User: The target is a winged helix-turn-helix transcriptional regulator from Actinomycetes, possibly just one domain of it.

Target sequence: MHSDQQICRTSQDAIEFIGRRWVGVVLIAGYLGASRFSEYRRFSAGISDRVLAQRLRELEQHGLIERTVVPTMPVQISYAPTPRGRSLVQALQPLVDWWHELPTPLTDAPTTPRESADTAGTGPRRS

Starting minibinder sequence: SSTDKIIRFFQNIDRLDEAWEALFEAAKEVLEEIYSSGSPSSSERAAKLKEAFLKIAELLLGPS

Backbone model:
Amino acid sequence: MHSDQQICRTSQDAIEFIGRRWVGVVLIAGYLGASRFSEYRRFSAGISDRVLAQRLRELEQHGLIERTVVPTMPVQISYAPTPRGRSLVQALQPLVDWWHELPTPLTDAPTTPRESADTAGTGPRRS
Amino acid sequence: SSTDKIIRFFQNIDRLDEAWEALFEAAKEVLEEIYSSGSPSSSERAAKLKEAFLKIAELLLGPS
Repeated sequence: MHSDQQICRTSQDAIEFIGRRWVGVVLIAGYLGASRFSEYRRFSAGISDRVLAQRLRELEQHGLIERTVVPTMPVQISYAPTPRGRSLVQALQPLVDWWHELPTPLTDAPTTPRESADTAGTGPRRS
Repeated sequence: SSTDKIIRFFQNIDRLDEAWEALFEAAKEVLEEIYSSGSPSSSERAAKLKEAFLKIAELLLGPS
């Protein structure tokens, strides 16, 4: 039998990591085409170099970003999302949709209930 | 087109780092509601959020 504790712990792990400041921003920067460290820094305005390096390392350790040595002179490091990292960005879409539904005032929402035309009981009996 | 919605979200947010944290703080509250006995009237939205978090967790931890 699967334990609800195991599912809850897994969800907490996801929230803890992916919700950490800059993690999502750095991953999205890679999704949008950033490859060199300076490009990630530009997308993540305000991030320190130390924190950016840490986030990239964490994302690499989770298999979401791939670090590649580019054989140039001098040698350059490139960071790009893995297929799993790209899938994670796409998995964020329902959260974004959910978030956009939150703070909207209930302006002109078509929630007017129909007048009682078919059945008189709008409220069922309290059983 | 779902990728376009994610890109528009990040392009339209003035303080992206703060919005990211606010998104996950709000999502955490809903997740806690699911596991502690949530409101019946919000159960559909809570279920969608739970499915998204489970997918995210699967991608983070691997199928092991």

How does this design sit on the target?

Expert: The binder has 64 residues and three helices, and the predictions give it no reliable placement on the target. All structures and binding effects here are computational estimates that experiments would have to confirm. Each variant is compared with the parent sequence, meaning the best design so far.

User: What does K28R do in the binder's second helix?

Expert: K28 has no established target partner, and predicted binding is about the same with arginine. The replacement keeps a long, positively charged side chain, and the binder remains unplaced.

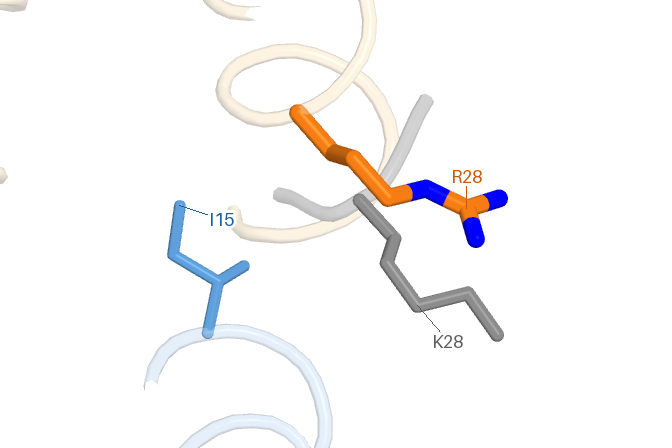
K28R near target I15, with the old side chain in gray, the new one in orange and target residues in blue. Here and below, any dashes link polar atoms that lie close in one sampled model; a bond that most other predictions lack is treated as absent in the text.

User: How about L16Y/A27W/L54T?

Expert: L16 and A27 in the second helix and L54 in the third have no dependable contacts. The variant scores level with the parent sequence. Adding two aromatic rings and a small polar side chain does not settle the pose.

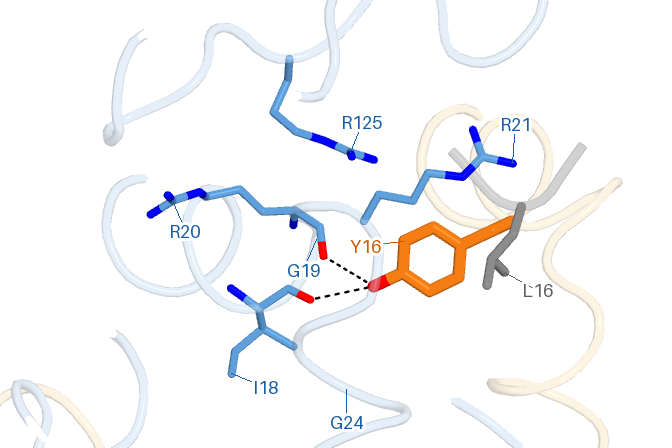
L16Y near target I18, G19, R20 and R21, with the parent overlaid on the new pose.

User: And F10M/R45N/A57L?

Expert: F10 lies in the first helix, R45 and A57 in the third, all without known partners. Together the replacements are predicted to weaken binding. A ring and a positive charge are lost and a small residue grows, but no contacts show which matters.

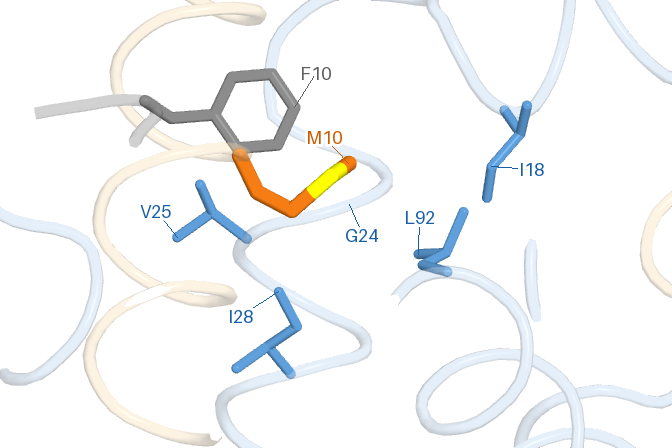
F10M near target I18, V25, I28 and L92, with the parent overlaid on the new pose.

User: What happens with Y35W?

Expert: Y35, in the second helix, has no assignable contact. Affinity is expected to stay much the same. The tryptophan rests against target C8, but this brings no clear advantage, so the parent sequence stays.

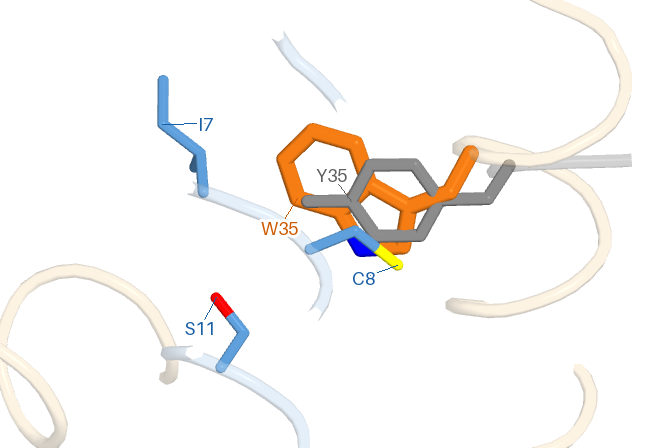
Y35W beside target I7, C8 and S11.

User: What about L16Y/F53Q/L60K?

Expert: Neither L16 nor the third helix's F53 and L60 can be placed against the target. This variant scores below the parent sequence, and its pose is also uncertain. Making two hydrophobic positions polar or charged may cost packing, though neither replacement is isolated.

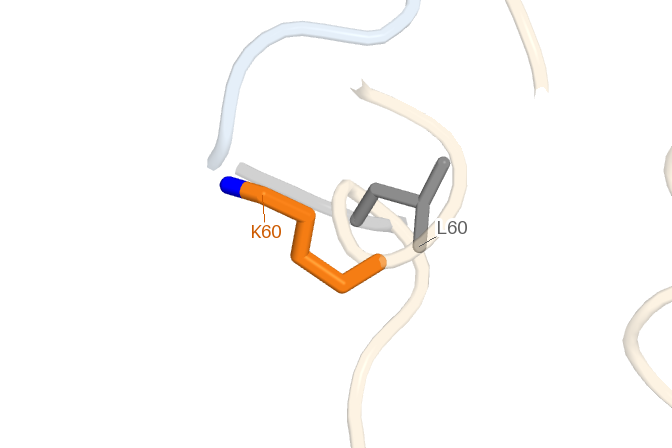
L60K with the parent overlaid on the new pose and no target residue close enough to draw.

User: How does S2H/L31I/F53Y compare?

Expert: These positions fall one in each helix, with their partners unresolved. Predicted binding is weaker, and no trustworthy contacts emerge. F53 has now changed in two weaker variants, which hints that phenylalanine suits the position, although other replacements accompany it both times.

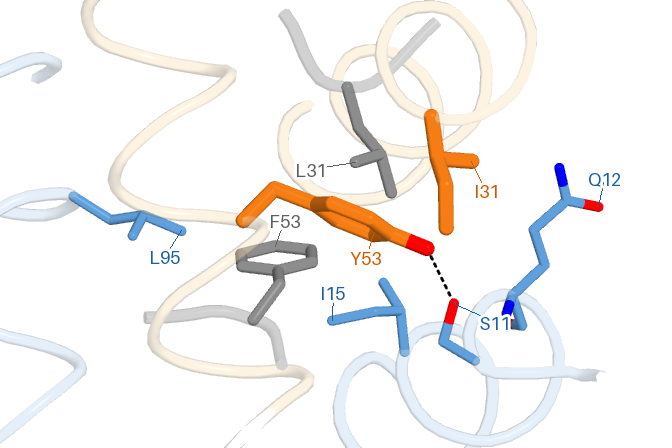
F53Y and L31I near target S11, Q12, I15 and L95.

User: What does K5R/F9L/D17E do?

Expert: K5 and F9 in the first helix and D17 in the second have no defined contacts. The set leaves predicted binding essentially unchanged. Each replacement preserves charge or hydrophobic character, and the pose remains undecided.

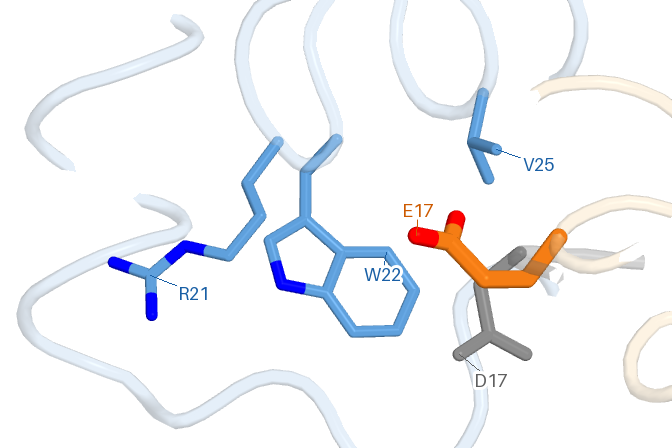
D17E near target R21, W22 and V25.

User: What about I13R, in the loop between the first two helices?

Expert: I13 has no identifiable partner, and the variant scores about even with the parent sequence. The arginine only grazes target W99, probably too lightly to matter.

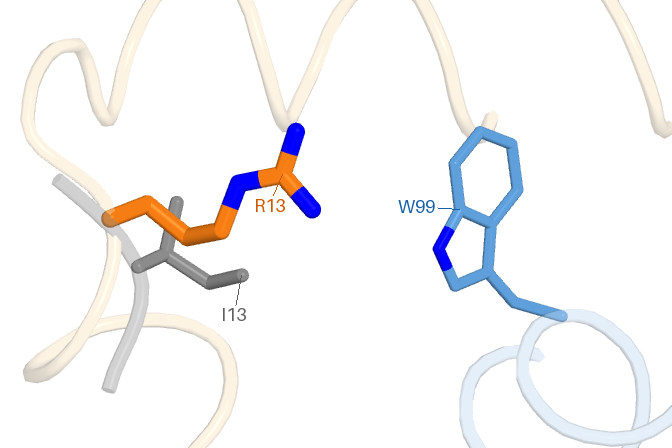
I13R beside target W99.

User: And T3V/I6L/I56V?

Expert: T3 and I6 belong to the first helix and I56 to the third, none with a firm position on the target. The combination is expected to reduce affinity. The chemical changes are modest, and there are no reliable contacts to explain the loss.

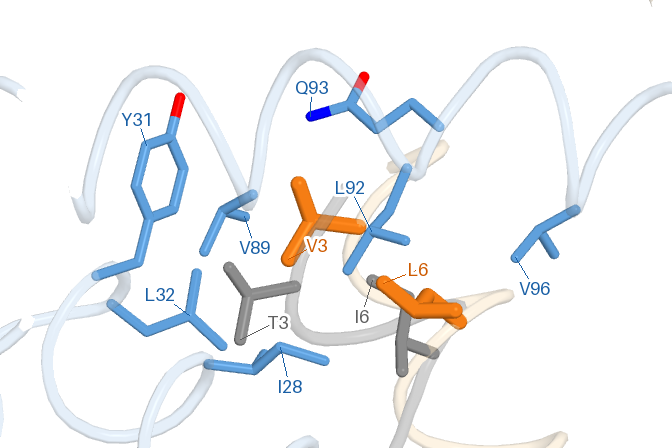
I6L and T3V near target Y31, V89, L92 and Q93, with the parent overlaid on the new pose.

User: How does A22G/L49K/A52M fare?

Expert: A22 in the second helix and L49 and A52 in the third lack assigned partners. Predicted binding is weaker, again without a settled pose. Glycine can loosen a helix, lysine puts charge at a hydrophobic position and methionine adds bulk, so any of them could contribute.

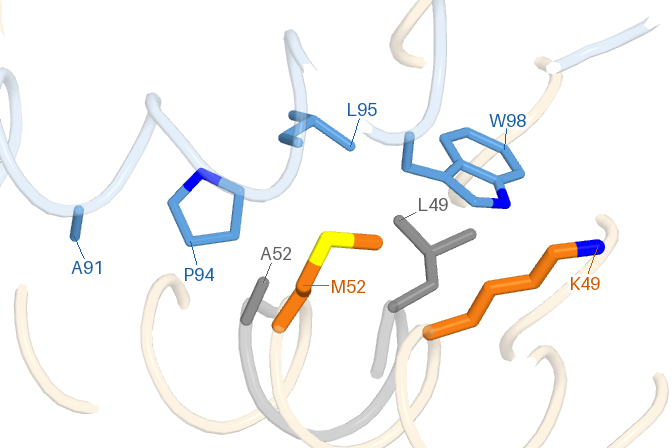
A52M and L49K near target A91, P94, L95 and W98.

User: What if T3V/I6L comes with F9L, as T3V/I6L/F9L?

Expert: None of these first-helix residues has a dependable contact. Little change in affinity is expected, and the binder is still unplaced. That casts suspicion on I56V in the earlier combination, although F9L could instead be offsetting a loss here.

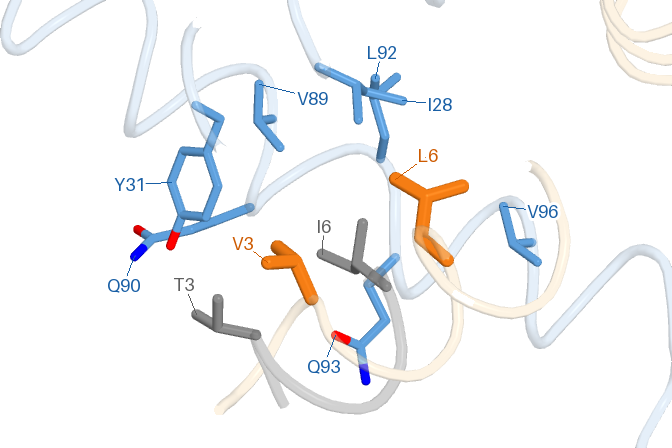
I6L and T3V near target Y31, V89, L92 and Q93.

User: What does D17M do alone?

Expert: D17 has no established partner, and methionine scores about the same. The pose stays uncertain, and the negative charge seems dispensable in this background.

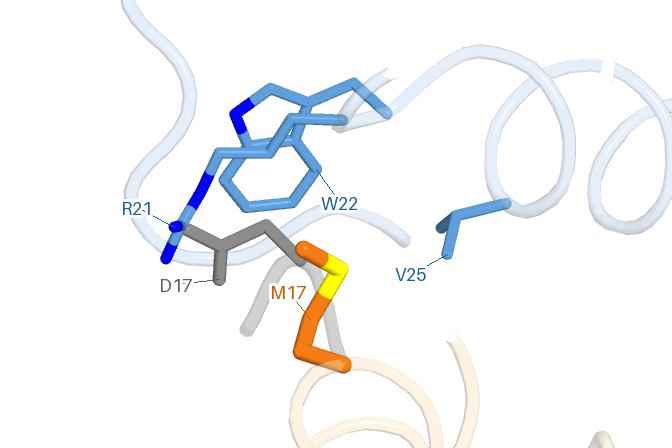
D17M near target R21, W22 and V25.

User: How about I6V/A27G/L61M?

Expert: These residues, one per helix, have no contacts that can be trusted. Predicted binding holds roughly steady. Trimming two side chains and making another more flexible leaves the placement unresolved.

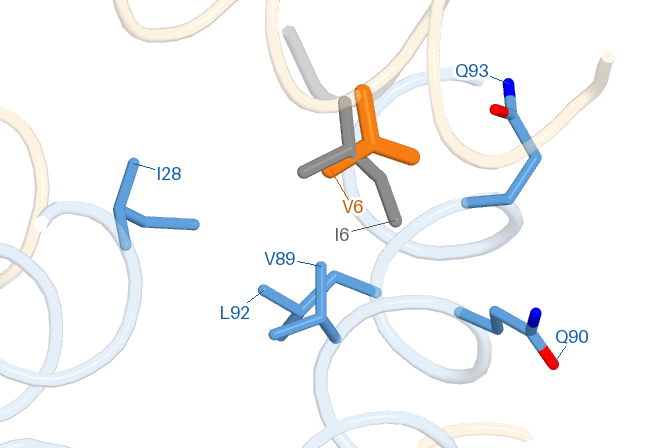
I6V near target I28, V89, L92 and Q93.

User: And L61H by itself?

Expert: L61, toward the end of the third helix, has no known partner. The replacement is predicted to make little difference to binding, and the more polar histidine finds no definite contact either.

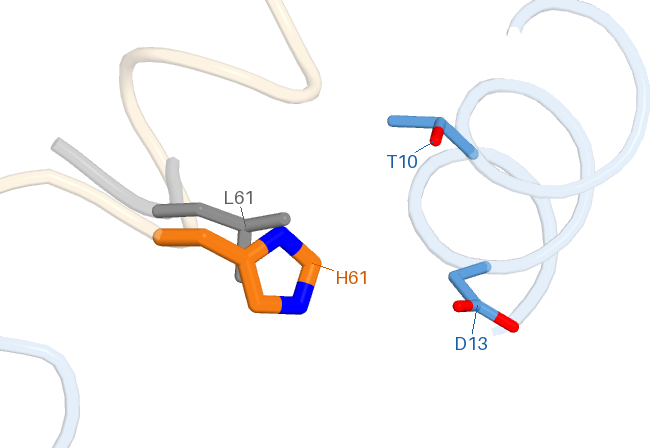
L61H near target T10 and D13.

User: What happens when a ring is removed with F9A?

Expert: F9 has no reliable contact in the parent sequence, and the variant scores on a par with it. The alanine lies against target V96, and its backbone forms a hydrogen bond to target H100. These contacts bring no clear predicted gain, so F9 stays.

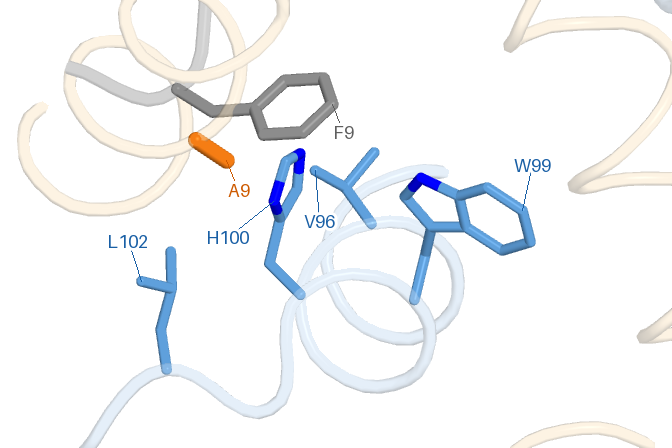
F9A beside target V96, W99, H100 and L102.

User: What about T3D/D17A/L61Y?

Expert: The partners of all three residues are undetermined. This set is predicted to weaken binding and yields no credible pose. Other replacements at each position are tolerated, but that does not identify which of these is costly.

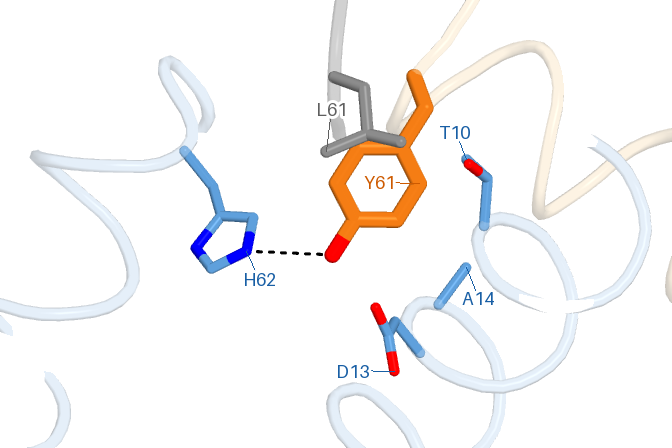
L61Y near target T10, D13, A14 and H62.

User: What does L60V do?

Expert: L60, near the end of the third helix, has no assignable contact. With valine, predicted binding is much stronger. The binder now takes a defined pose, with V60 nestled against target A14, I18 and H62.

Valine is shorter than leucine and still hydrophobic, so it may fit this largely nonpolar patch more closely. The weaker variant containing L60K is consistent with that reading. L60V is carried forward into the new parent sequence.

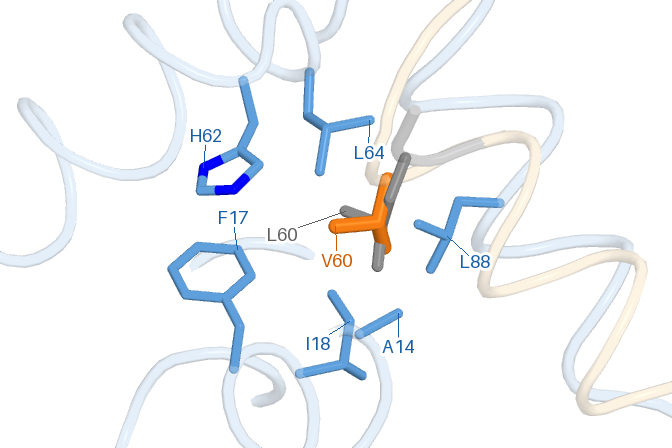
L60V among target A14, F17, I18, H62, L64 and L88.

User: On that parent sequence, what does A22E/F24I/K28R do?

Expert: All three lie in the second helix. Binder A22 brushes target W99, L106 and T107, while F24 sits against target I15, I18, G19 and L95. Binder K28 forms a salt bridge with target E16. The variant is expected to enhance affinity greatly.

E22 only skims target W99, I24 keeps target I15, I18 and G19 but loses L95, and R28 trades the salt bridge for a faint contact with target I15. The pose also shifts. Binder I6 gains packing against target Y31 and a backbone hydrogen bond to target Q93, and binder F10 reaches target L32. Binder S2 leaves target Q93, and binder D17 loses its packing and salt bridge with target R21.

Perhaps the smaller residue at 24 lets the binder reseat, giving the first helix better hydrophobic contacts. No replacement can be credited alone, and K28R made little difference by itself in the starting background. All three are carried forward.

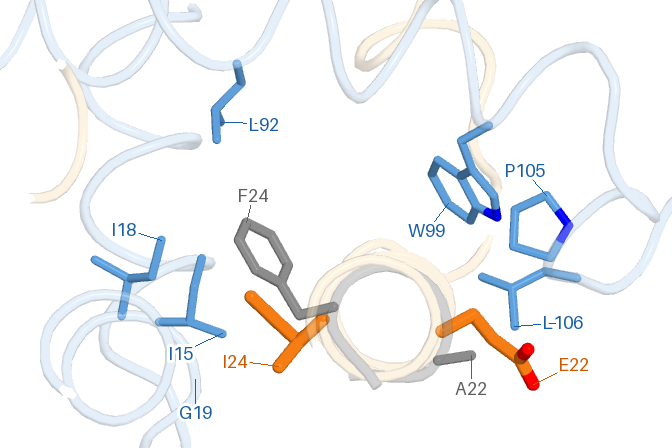
F24I and A22E near target I15, I18, G19, L92 and W99.

User: What about Y35A?

Expert: Binder Y35 now lies against target D4, I7 and C8. Alanine scores below the parent sequence and retains only the contact with C8. Elsewhere, binder V30 meets target L106, binder L31 meets target I15, and binder K50 forms a salt bridge with target D4.

Those additions apparently cannot make up for the ring's coverage of this target helix. That would also fit the neutral result for Y35W, which keeps a ring, although that comes from the starting background. Y35 stays.

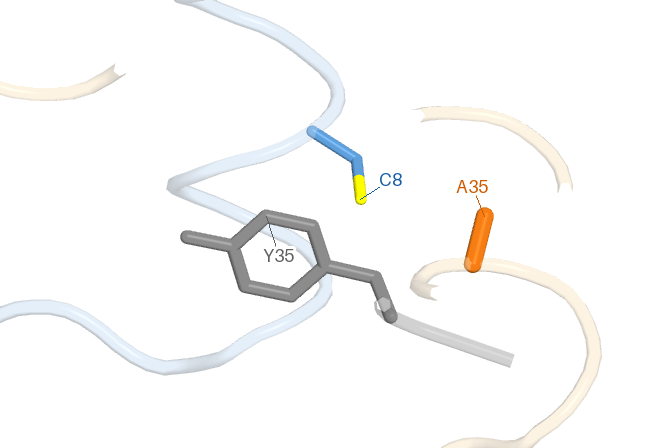
Y35A beside target C8, with the parent overlaid on the new pose.

User: Which design is best overall?

Expert: It is the one carrying A22E/F24I/K28R/L60V. Its predicted binding is far stronger than that of the starting design, and its interface is modelled with confidence.

Final sequence: SSTDKIIRFFQNIDRLDEAWEELIEAAREVLEEIYSSGSPSSSERAAKLKEAFLKIAELVLGPS

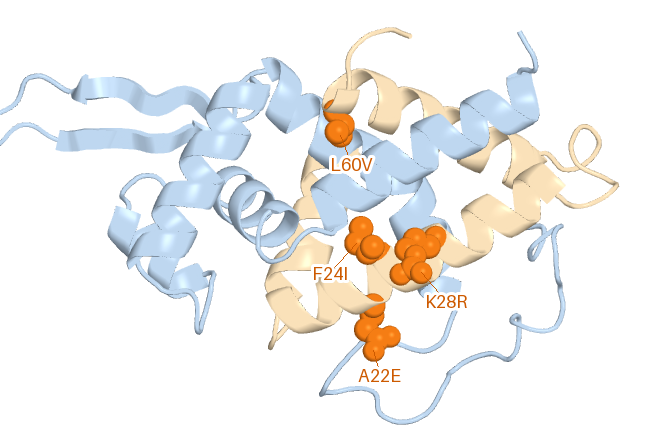
The whole final complex, with the target in pale blue, the binder in pale orange and side chains that differ from the start as orange spheres.

User: What does this target want from a binder?

Expert: The predictions favor broad hydrophobic contact, mostly with the target's helices, from all three binder helices. The clearest preference is at binder position 60, where a compact valine meets target A14, F17 and L88 in the final pose. Isoleucine at 24, against target I15, I18 and G19, is favored as part of a set with E22 and R28. Position 35 appears to need a large ring to cover target D4, I7 and C8.

Other preferences rest mainly on the modelled contacts. In the first helix, binder I6, I7 and F10 supply nonpolar bulk around target I28, Y31 and L32, while binder F9 meets target V96 and W99. In the second, binder W20 contacts target I18, G24, V25, I28 and L92 and forms a hydrogen bond to the backbone of I18. Hydrophobic binder residues L23, A27, V30, L49 and F53 gather around target L95 and W98, and binder I56 and L59 lie against target L88. Complementary charges accompany this packing, pairing binder K5 with target D97 and binder R45 with target E101.

The predictions argue against cutting Y35 down to alanine or returning to leucine at 60. More tentatively, since the evidence comes from combined replacements on an unplaced binder, they disfavor lysine at 49 or 60 and more polar side chains at 53. They favor keeping those positions nonpolar and sized to fit, even where a better hydrophobic fit comes at the cost of a salt bridge elsewhere.